The surface this antibody covers combines a sheet of charged and aromatic side chains, neighbouring helices, and loops bearing acids and tyrosines. It belongs to an Actinomycetota enzyme, [ribosomal protein bS18]-alanine N-acetyltransferase. All structures and binding effects described here are computed, and however believable, none has been measured.

Target sequence: MPVTSATIRSMQWSDVESVVALEQQLFPVDAWSPEAFWAELALVPQTRCYIVAVDSHEQIVGYAGLFNAGSDADIQTVAVAPDAQGRGIGRLLLRSLLDTARSRGSSRVFLEVRSDNASAMAMYLAHGFEQLNVRRDYYAPGVDAVVMRLMVGHE

Starting antibody Fv: VH: QVQLVQSGAEVKKPGASVKVSCKASGYTFTGFNMHWVRQAPGQGLEWMGYISTEGGTAEYNQKFKDRVTMTRDTSTSTVYMELSSLRSEDTAVYYCARVAPFGPGFAYWGQGTLVTVSS VL: DVVMTQSPLSLPVTLGQPASISCRSSQSFVNDDGAIFLHWFQQRPGQSPRRLIYKLFVLDSGVPDRFSGSGSGTDFTLKISRVEAEDVGVYYCSQGLQKPITFGGGTKVEIK

The predicted pose of the binder on its target:
């Protein structure tokens, strides 16, 4: 069981440059722009929650985002820097978003994941997400969008 | 920044063909399929089909299957939609549109190309 | 094909008042939770369509929180809590679960 040395905190506007650098590394085809992240942060905390994972050197090693409205929430992204993967950071980010969704009154949490992302699929299944639908060839031939949902119990 | 820039307006006679271009910039062209949607004057939106920009294969709405051809040129990052055997009811604004990496639906739209079919 | 039916076709609204737009699908292939392939587009006069809401309820970036989407089964709703002058235009629902992708006929929102 890996021992994570990362801590979770709210994403701030000053983090956006570092987050975009990771976004471009992880999603080179169509990374979000700095302007897109700023627009999301402007809606925190009303309908958004954006967080970063920072290591012991205060380097950003992951980030994640949530949209929420009423009893429904959607995970916008969960991302971990390539050299920090395999250390449980993705689970830490996911659990923090789920705690936030629960505390804001969400009863259902949705996400989309690439069908070729076995690691993310396994993590979501392990957290109780169920597959709802598949959009065939959405990302590329043979690469589907898998829609998943978690039912959140009351506390 | 994603941009989709389409060719200019066209006037055609019934029975002719039209070929509309859509040049993409601000992203890796082959990473996303390109869709075409049209809008007749004063009417709603109608999906025509899409082309795989990587492979060049296309899937068409059955309504247009026999008259539409979509192609792409990866060297110029451009998609083309050709509609043949034009009729007056094909008068419309034709849009190219792209999906987003996070979230379905058409996040990016071209400016539209008016095609007028009149005798 | 899945037919998307919007009502009303025309919606005159006083500035600052709420607006509600209905969209109904002809098929219930979407279970209570499968409606997330339901999207809303806004088309301002003379402009291309703009994605407004995707996956039933998720606001696109830069869309103000006076917009909301909801629904289940075959019945879906777009609400504007307080209409502003910039909200004038035609609103379309769309389903993207089954091909062909289909749109509602549109609802024209205008200030009276």

Residues are numbered sequentially along each chain. H: marks the antibody's heavy chain and L: its light chain; target residues have no prefix. Each mutant is compared with the parent sequence, the best design so far, which carries on unless replaced.

What happens with H:Gly31→Pro, in CDR-H1?

Result: Proline is predicted to diminish binding. The glycine only grazes Val29 and Tyr139, and the mutant cannot be placed reliably on the target. Proline's rigid backbone may not suit this loop.

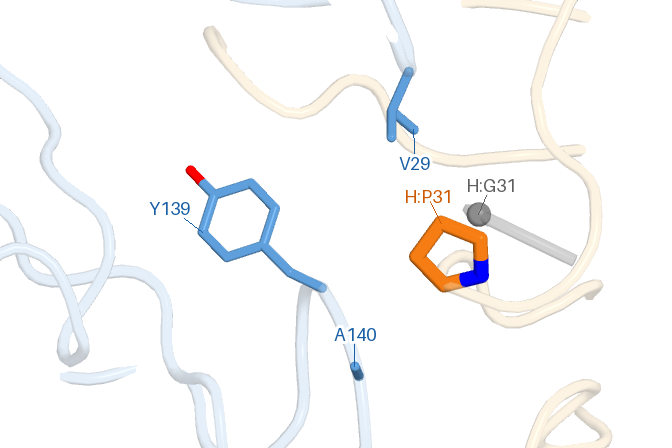
H:Gly31→Pro near Val29 and Tyr139, with the old residue gray, the new one orange and the target's residues blue. In every panel, a dashed line is a polar contact in that particular model; only those that persist from model to model count as bonds in the text.

How does L:Val58→Leu fare in CDR-L2?

Result: The mutant is predicted to bind far more weakly. Valine rests against Phe67 and Asp74, whereas leucine leaves the binding position uncertain. There may be little room for a larger side chain.

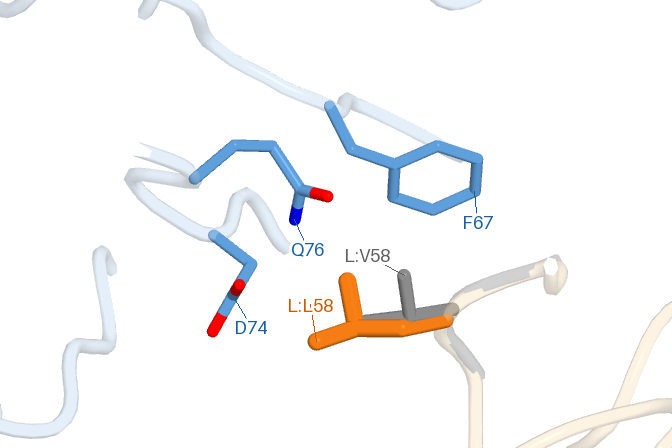
L:Val58→Leu, overlaid on the parent's pose, near Phe67, Asp74 and Gln76.

What does H:Pro101→Arg do in CDR-H3?

Result: Arginine is predicted to boost binding, and this becomes the parent sequence. Proline simply lies against Asp30. Arginine keeps that contact, adds backbone hydrogen bonding with it, leans on Phe27 and forms a salt bridge with Glu23. A long, positive side chain seems to suit this acidic patch, although L:Phe37 loses contact with Val147.

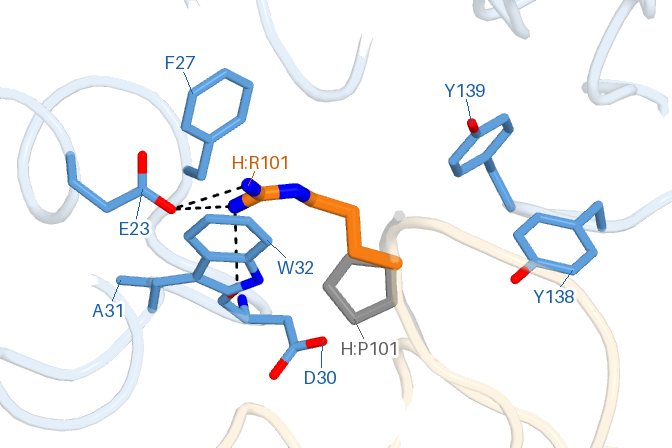
H:Pro101→Arg with Glu23, Phe27 and Asp30.

Does L:Val30→Ser, in CDR-L1, make a difference?

Result: Predicted binding is essentially unchanged. Neither residue touches the target consistently, which probably explains the indifference.

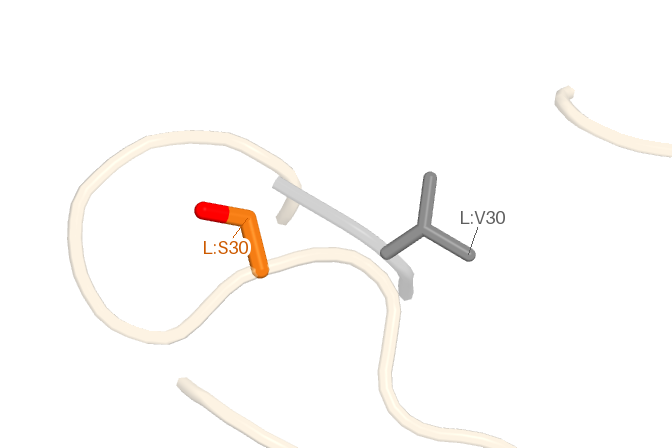
L:Val30→Ser, with no target residue close enough to draw.

What about H:Phe32→Leu in CDR-H1 together with L:Gly96→Asp in CDR-L3?

Result: The pair is predicted to bind more tightly, and both changes enter the parent sequence. Leucine covers Val29 and Asp30, as phenylalanine does. Aspartate forms a salt bridge with Arg135, where the parent's glycine has no lasting contact. This mutant alone cannot show which change matters.

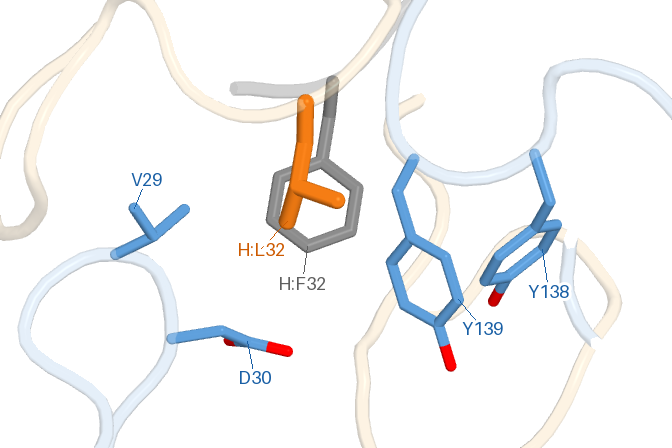
H:Phe32→Leu beside Val29 and Asp30.

What follows from H:Tyr108→Lys in CDR-H3 with L:Tyr54→Asn in the framework?

Result: Binding is predicted to stay about level. A glancing contact from H:Tyr108 to Asp30 disappears, as does the hydrogen bond from L:Tyr54 to Gln76. Neither looks essential, though the changes could offset each other.

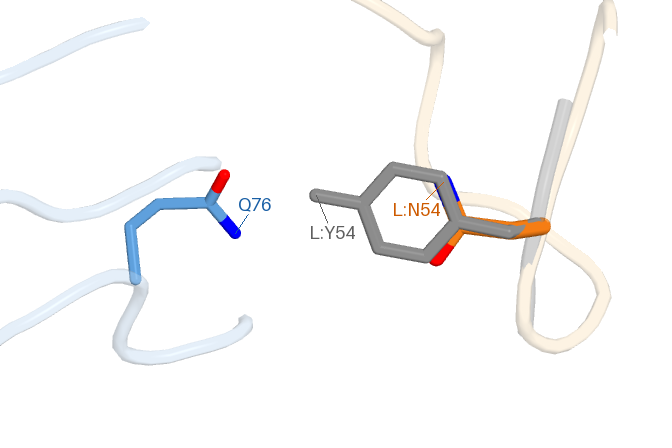
L:Tyr54→Asn near Gln76.

How does L:Asp96→Thr compare?

Result: Little difference in binding is predicted. Neutral threonine gives up the salt bridge and only brushes Arg135. The bridge therefore seems dispensable, hinting that H:Leu32 contributed to the earlier gain.

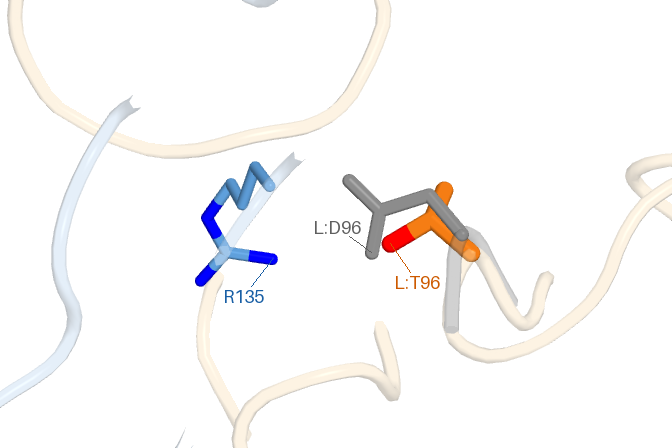
L:Asp96→Thr beside Arg135.

What is the effect of H:Thr28→Tyr in CDR-H1?

Result: Predicted binding holds steady. Threonine hydrogen-bonds to the backbone of Pro28 and touches Val29; tyrosine lies against both but lacks the bond. Extra packing may compensate for the lost polar contact.

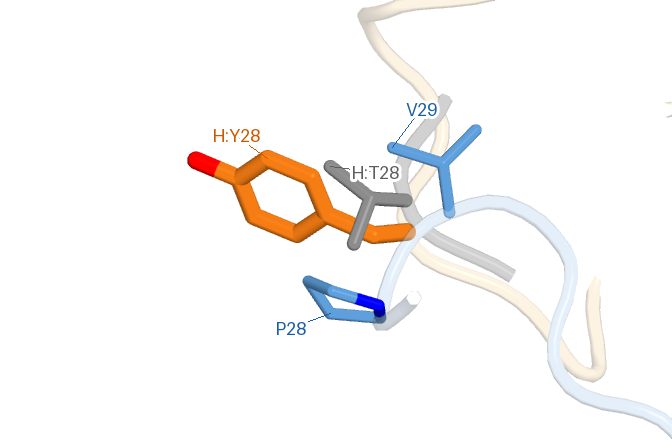
H:Thr28→Tyr with Pro28 and Val29.

And H:Leu32→Ile, which moves a side-chain branch?

Result: The mutant is predicted to bind about as well. Leucine sits against Val29 and Asp30, while isoleucine merely skims Val29 and Tyr139. Close packing here does not appear decisive.

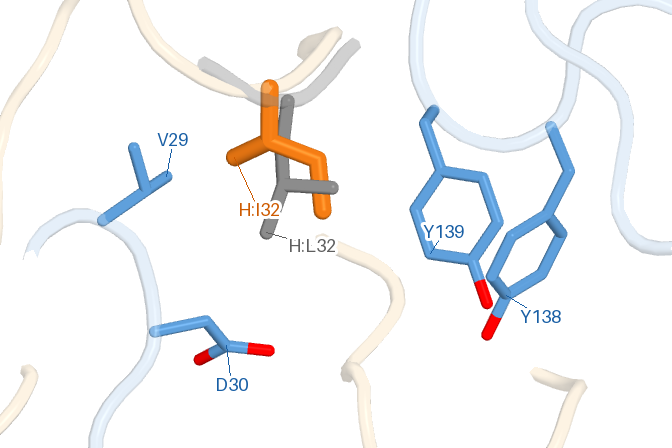
H:Leu32→Ile near Val29, Asp30 and Tyr139.

What comes of combining H:Ala100→Val, in CDR-H3, with L:Asp96→Gln?

Result: The combination is predicted to diminish binding sharply. Valine keeps alanine's backbone hydrogen bond to Tyr138 and adds contact with Asp30, while glutamine loses the Arg135 bridge. Elsewhere, H:Pro104 meets Glu112, L:Phe37 regains Val147, and H:Glu59 approaches the similarly charged Asp137. Since threonine at L:96 loses the bridge harmlessly, crowding by valine is a possible cause, but neither change is tested alone.

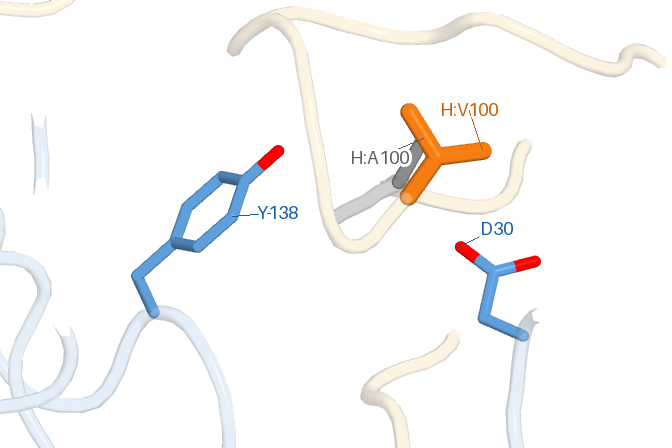
H:Ala100→Val between Asp30 and Tyr138.

What if L:Asp33→Arg reverses a charge in CDR-L1?

Result: No clear shift in binding is predicted. Aspartate forms salt bridges with Arg108 and Arg149 and touches Leu132; arginine makes only fleeting contact with Glu130 and Leu132. The contacts do not explain why this loss costs so little.

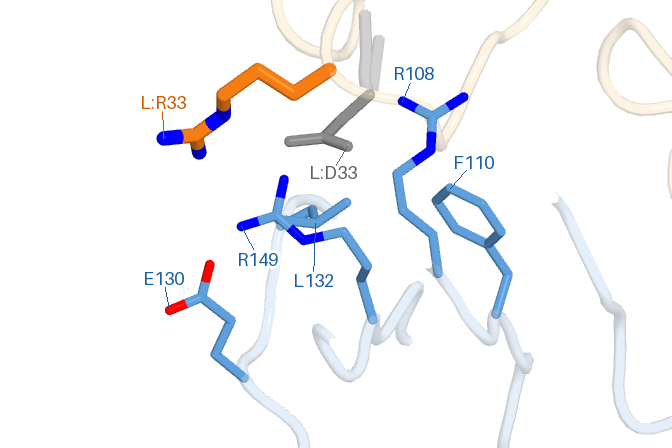
L:Asp33→Arg among Arg108, Glu130, Leu132 and Arg149.

How does CDR-L2 respond to L:Val58→Ile?

Result: Isoleucine is predicted to bind more weakly. It touches Phe67 and Asp74 just as valine does, and L:Asp33 gains contact with Phe110, so no lost contact accounts for the decline. Taken with leucine, it suggests that even one extra carbon fits poorly.

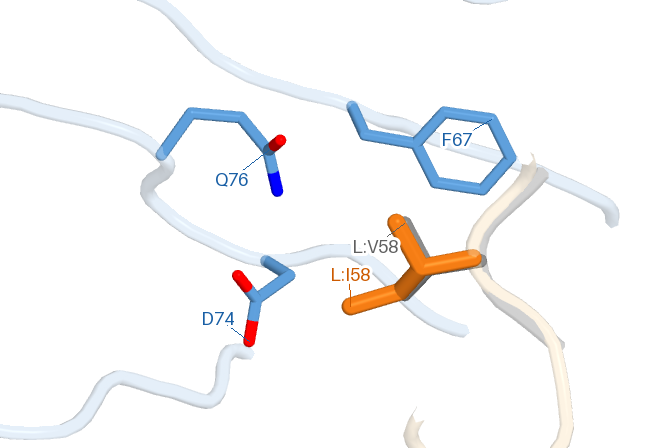
L:Val58→Ile against Phe67 and Asp74.

What happens when H:Arg101→Lys accompanies L:Asp96→Met?

Result: Together they are predicted to diminish binding. Lysine keeps the interactions with Glu23, Phe27 and Asp30 and adds Tyr139, while L:Phe37 regains Val147. Methionine loses the bridge and scarcely reaches Arg135. Either change could be responsible; the contacts do not settle it.

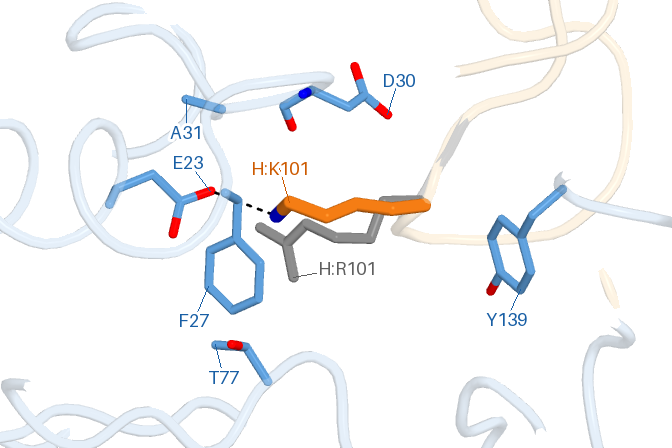
H:Arg101→Lys with Glu23, Phe27, Asp30 and Tyr139.

Where does H:Leu32→Phe with L:Tyr54→Ser lead?

Result: This mutant is predicted to bind more weakly. Phenylalanine retains Val29 and Asp30 and reaches Tyr139, but H:Thr28 loses its hydrogen bond to Pro28, and serine loses the one to Gln76. The earlier asparagine mutant tolerates losing Gln76, so suspicion falls on the aromatic ring at H:32, though serine may contribute.

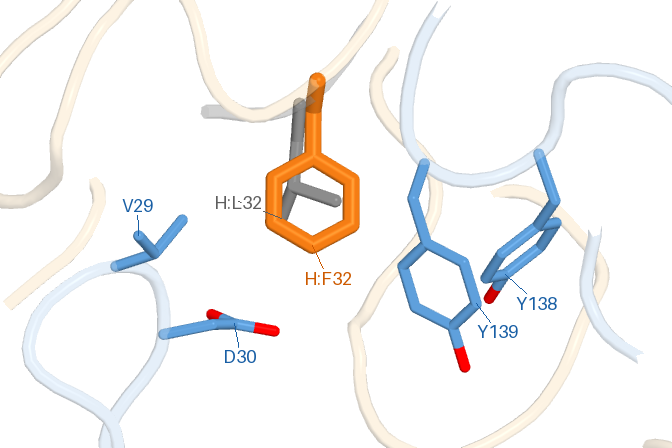
H:Leu32→Phe near Val29, Asp30 and Tyr139.

What does H:Phe102→Ile do in CDR-H3?

Result: The change is predicted to boost binding and joins the parent sequence. Phenylalanine contacts Trp32, Gln76 and Thr77; isoleucine keeps Trp32 and Gln76 only, and H:Glu59 moves near Asp137 despite their like charges. The contacts offer no obvious gain, but a smaller hydrophobic group may sit more comfortably.

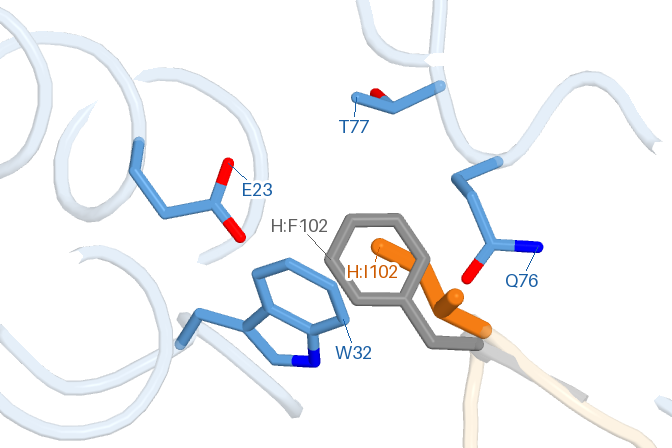
H:Phe102→Ile with Trp32, Gln76 and Thr77.

How does H:Gly105→Leu fare in the same loop?

Result: Predicted binding hardly moves. Glycine just brushes Tyr138, whereas leucine hydrogen-bonds to it through the backbone, and H:Thr28 gains a backbone-to-backbone bond with Pro28. Added hydrogen bonds need not mean tighter predicted binding.

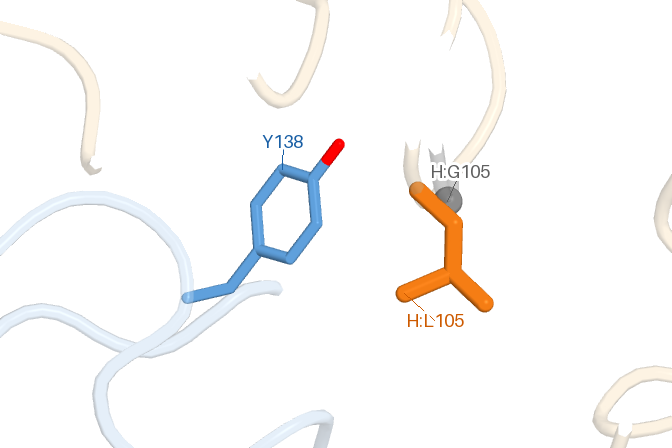
H:Gly105→Leu beside Tyr138.

What about H:Gly105→Ser paired with L:Phe57→Met in CDR-L2?

Result: The pair is predicted to diminish binding. Serine, like glycine, only grazes Tyr138, and H:Thr28 again gains the backbone bond. Methionine keeps Phe67 and Asp72 but loses phenylalanine's contacts with Ala73, Asp74 and Phe110. Since H:105 tolerates leucine, the missing ring is the likelier cause, though it is not isolated.

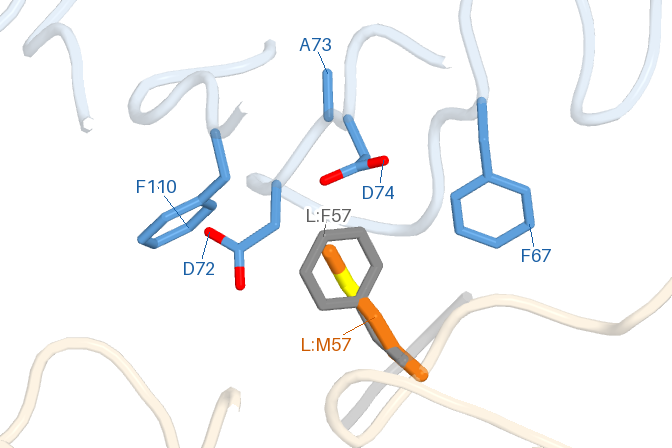
L:Phe57→Met with Phe67, Asp72, Ala73, Asp74 and Phe110.

The best design overall carries H:Phe32→Leu, H:Pro101→Arg, H:Phe102→Ile and L:Gly96→Asp. It is predicted to bind far more tightly than the starting antibody, with a confidently modelled interface.

Final antibody Fv: VH: QVQLVQSGAEVKKPGASVKVSCKASGYTFTGLNMHWVRQAPGQGLEWMGYISTEGGTAEYNQKFKDRVTMTRDTSTSTVYMELSSLRSEDTAVYYCARVARIGPGFAYWGQGTLVTVSS VL: DVVMTQSPLSLPVTLGQPASISCRSSQSFVNDDGAIFLHWFQQRPGQSPRRLIYKLFVLDSGVPDRFSGSGSGTDFTLKISRVEAEDVGVYYCSQDLQKPITFGGGTKVEIK

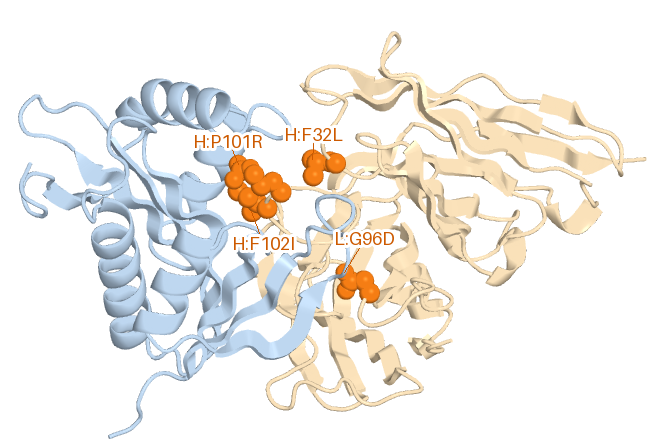
The whole final complex, with the target pale blue, the antibody pale orange and the changed side chains as orange spheres.

On this target, the predictions favor an interface built around CDR-H3 and CDR-L2. They favor arginine at H:101 for Glu23, Phe27 and Asp30, isoleucine over phenylalanine at H:102 against Trp32, and compact valine at L:58 against Phe67 and Asp74. Less certainly, they favor an aromatic ring at L:57, small alanine at H:100, and leucine or isoleucine at H:32. Backbone hydrogen bonds from H:Ala100 and H:Gly103 hold Tyr138, and L:Lys55 pairs with Asp74 and Glu112, though the contribution of these bonds is untested.

The salt bridges from L:33 and L:96 appear optional, with threonine serving as well as aspartate at L:96. The predictions argue against proline at H:31 and leucine or isoleucine at L:58, and urge caution with the substitutions that fare poorly in pairs, especially valine at H:100 with glutamine at L:96.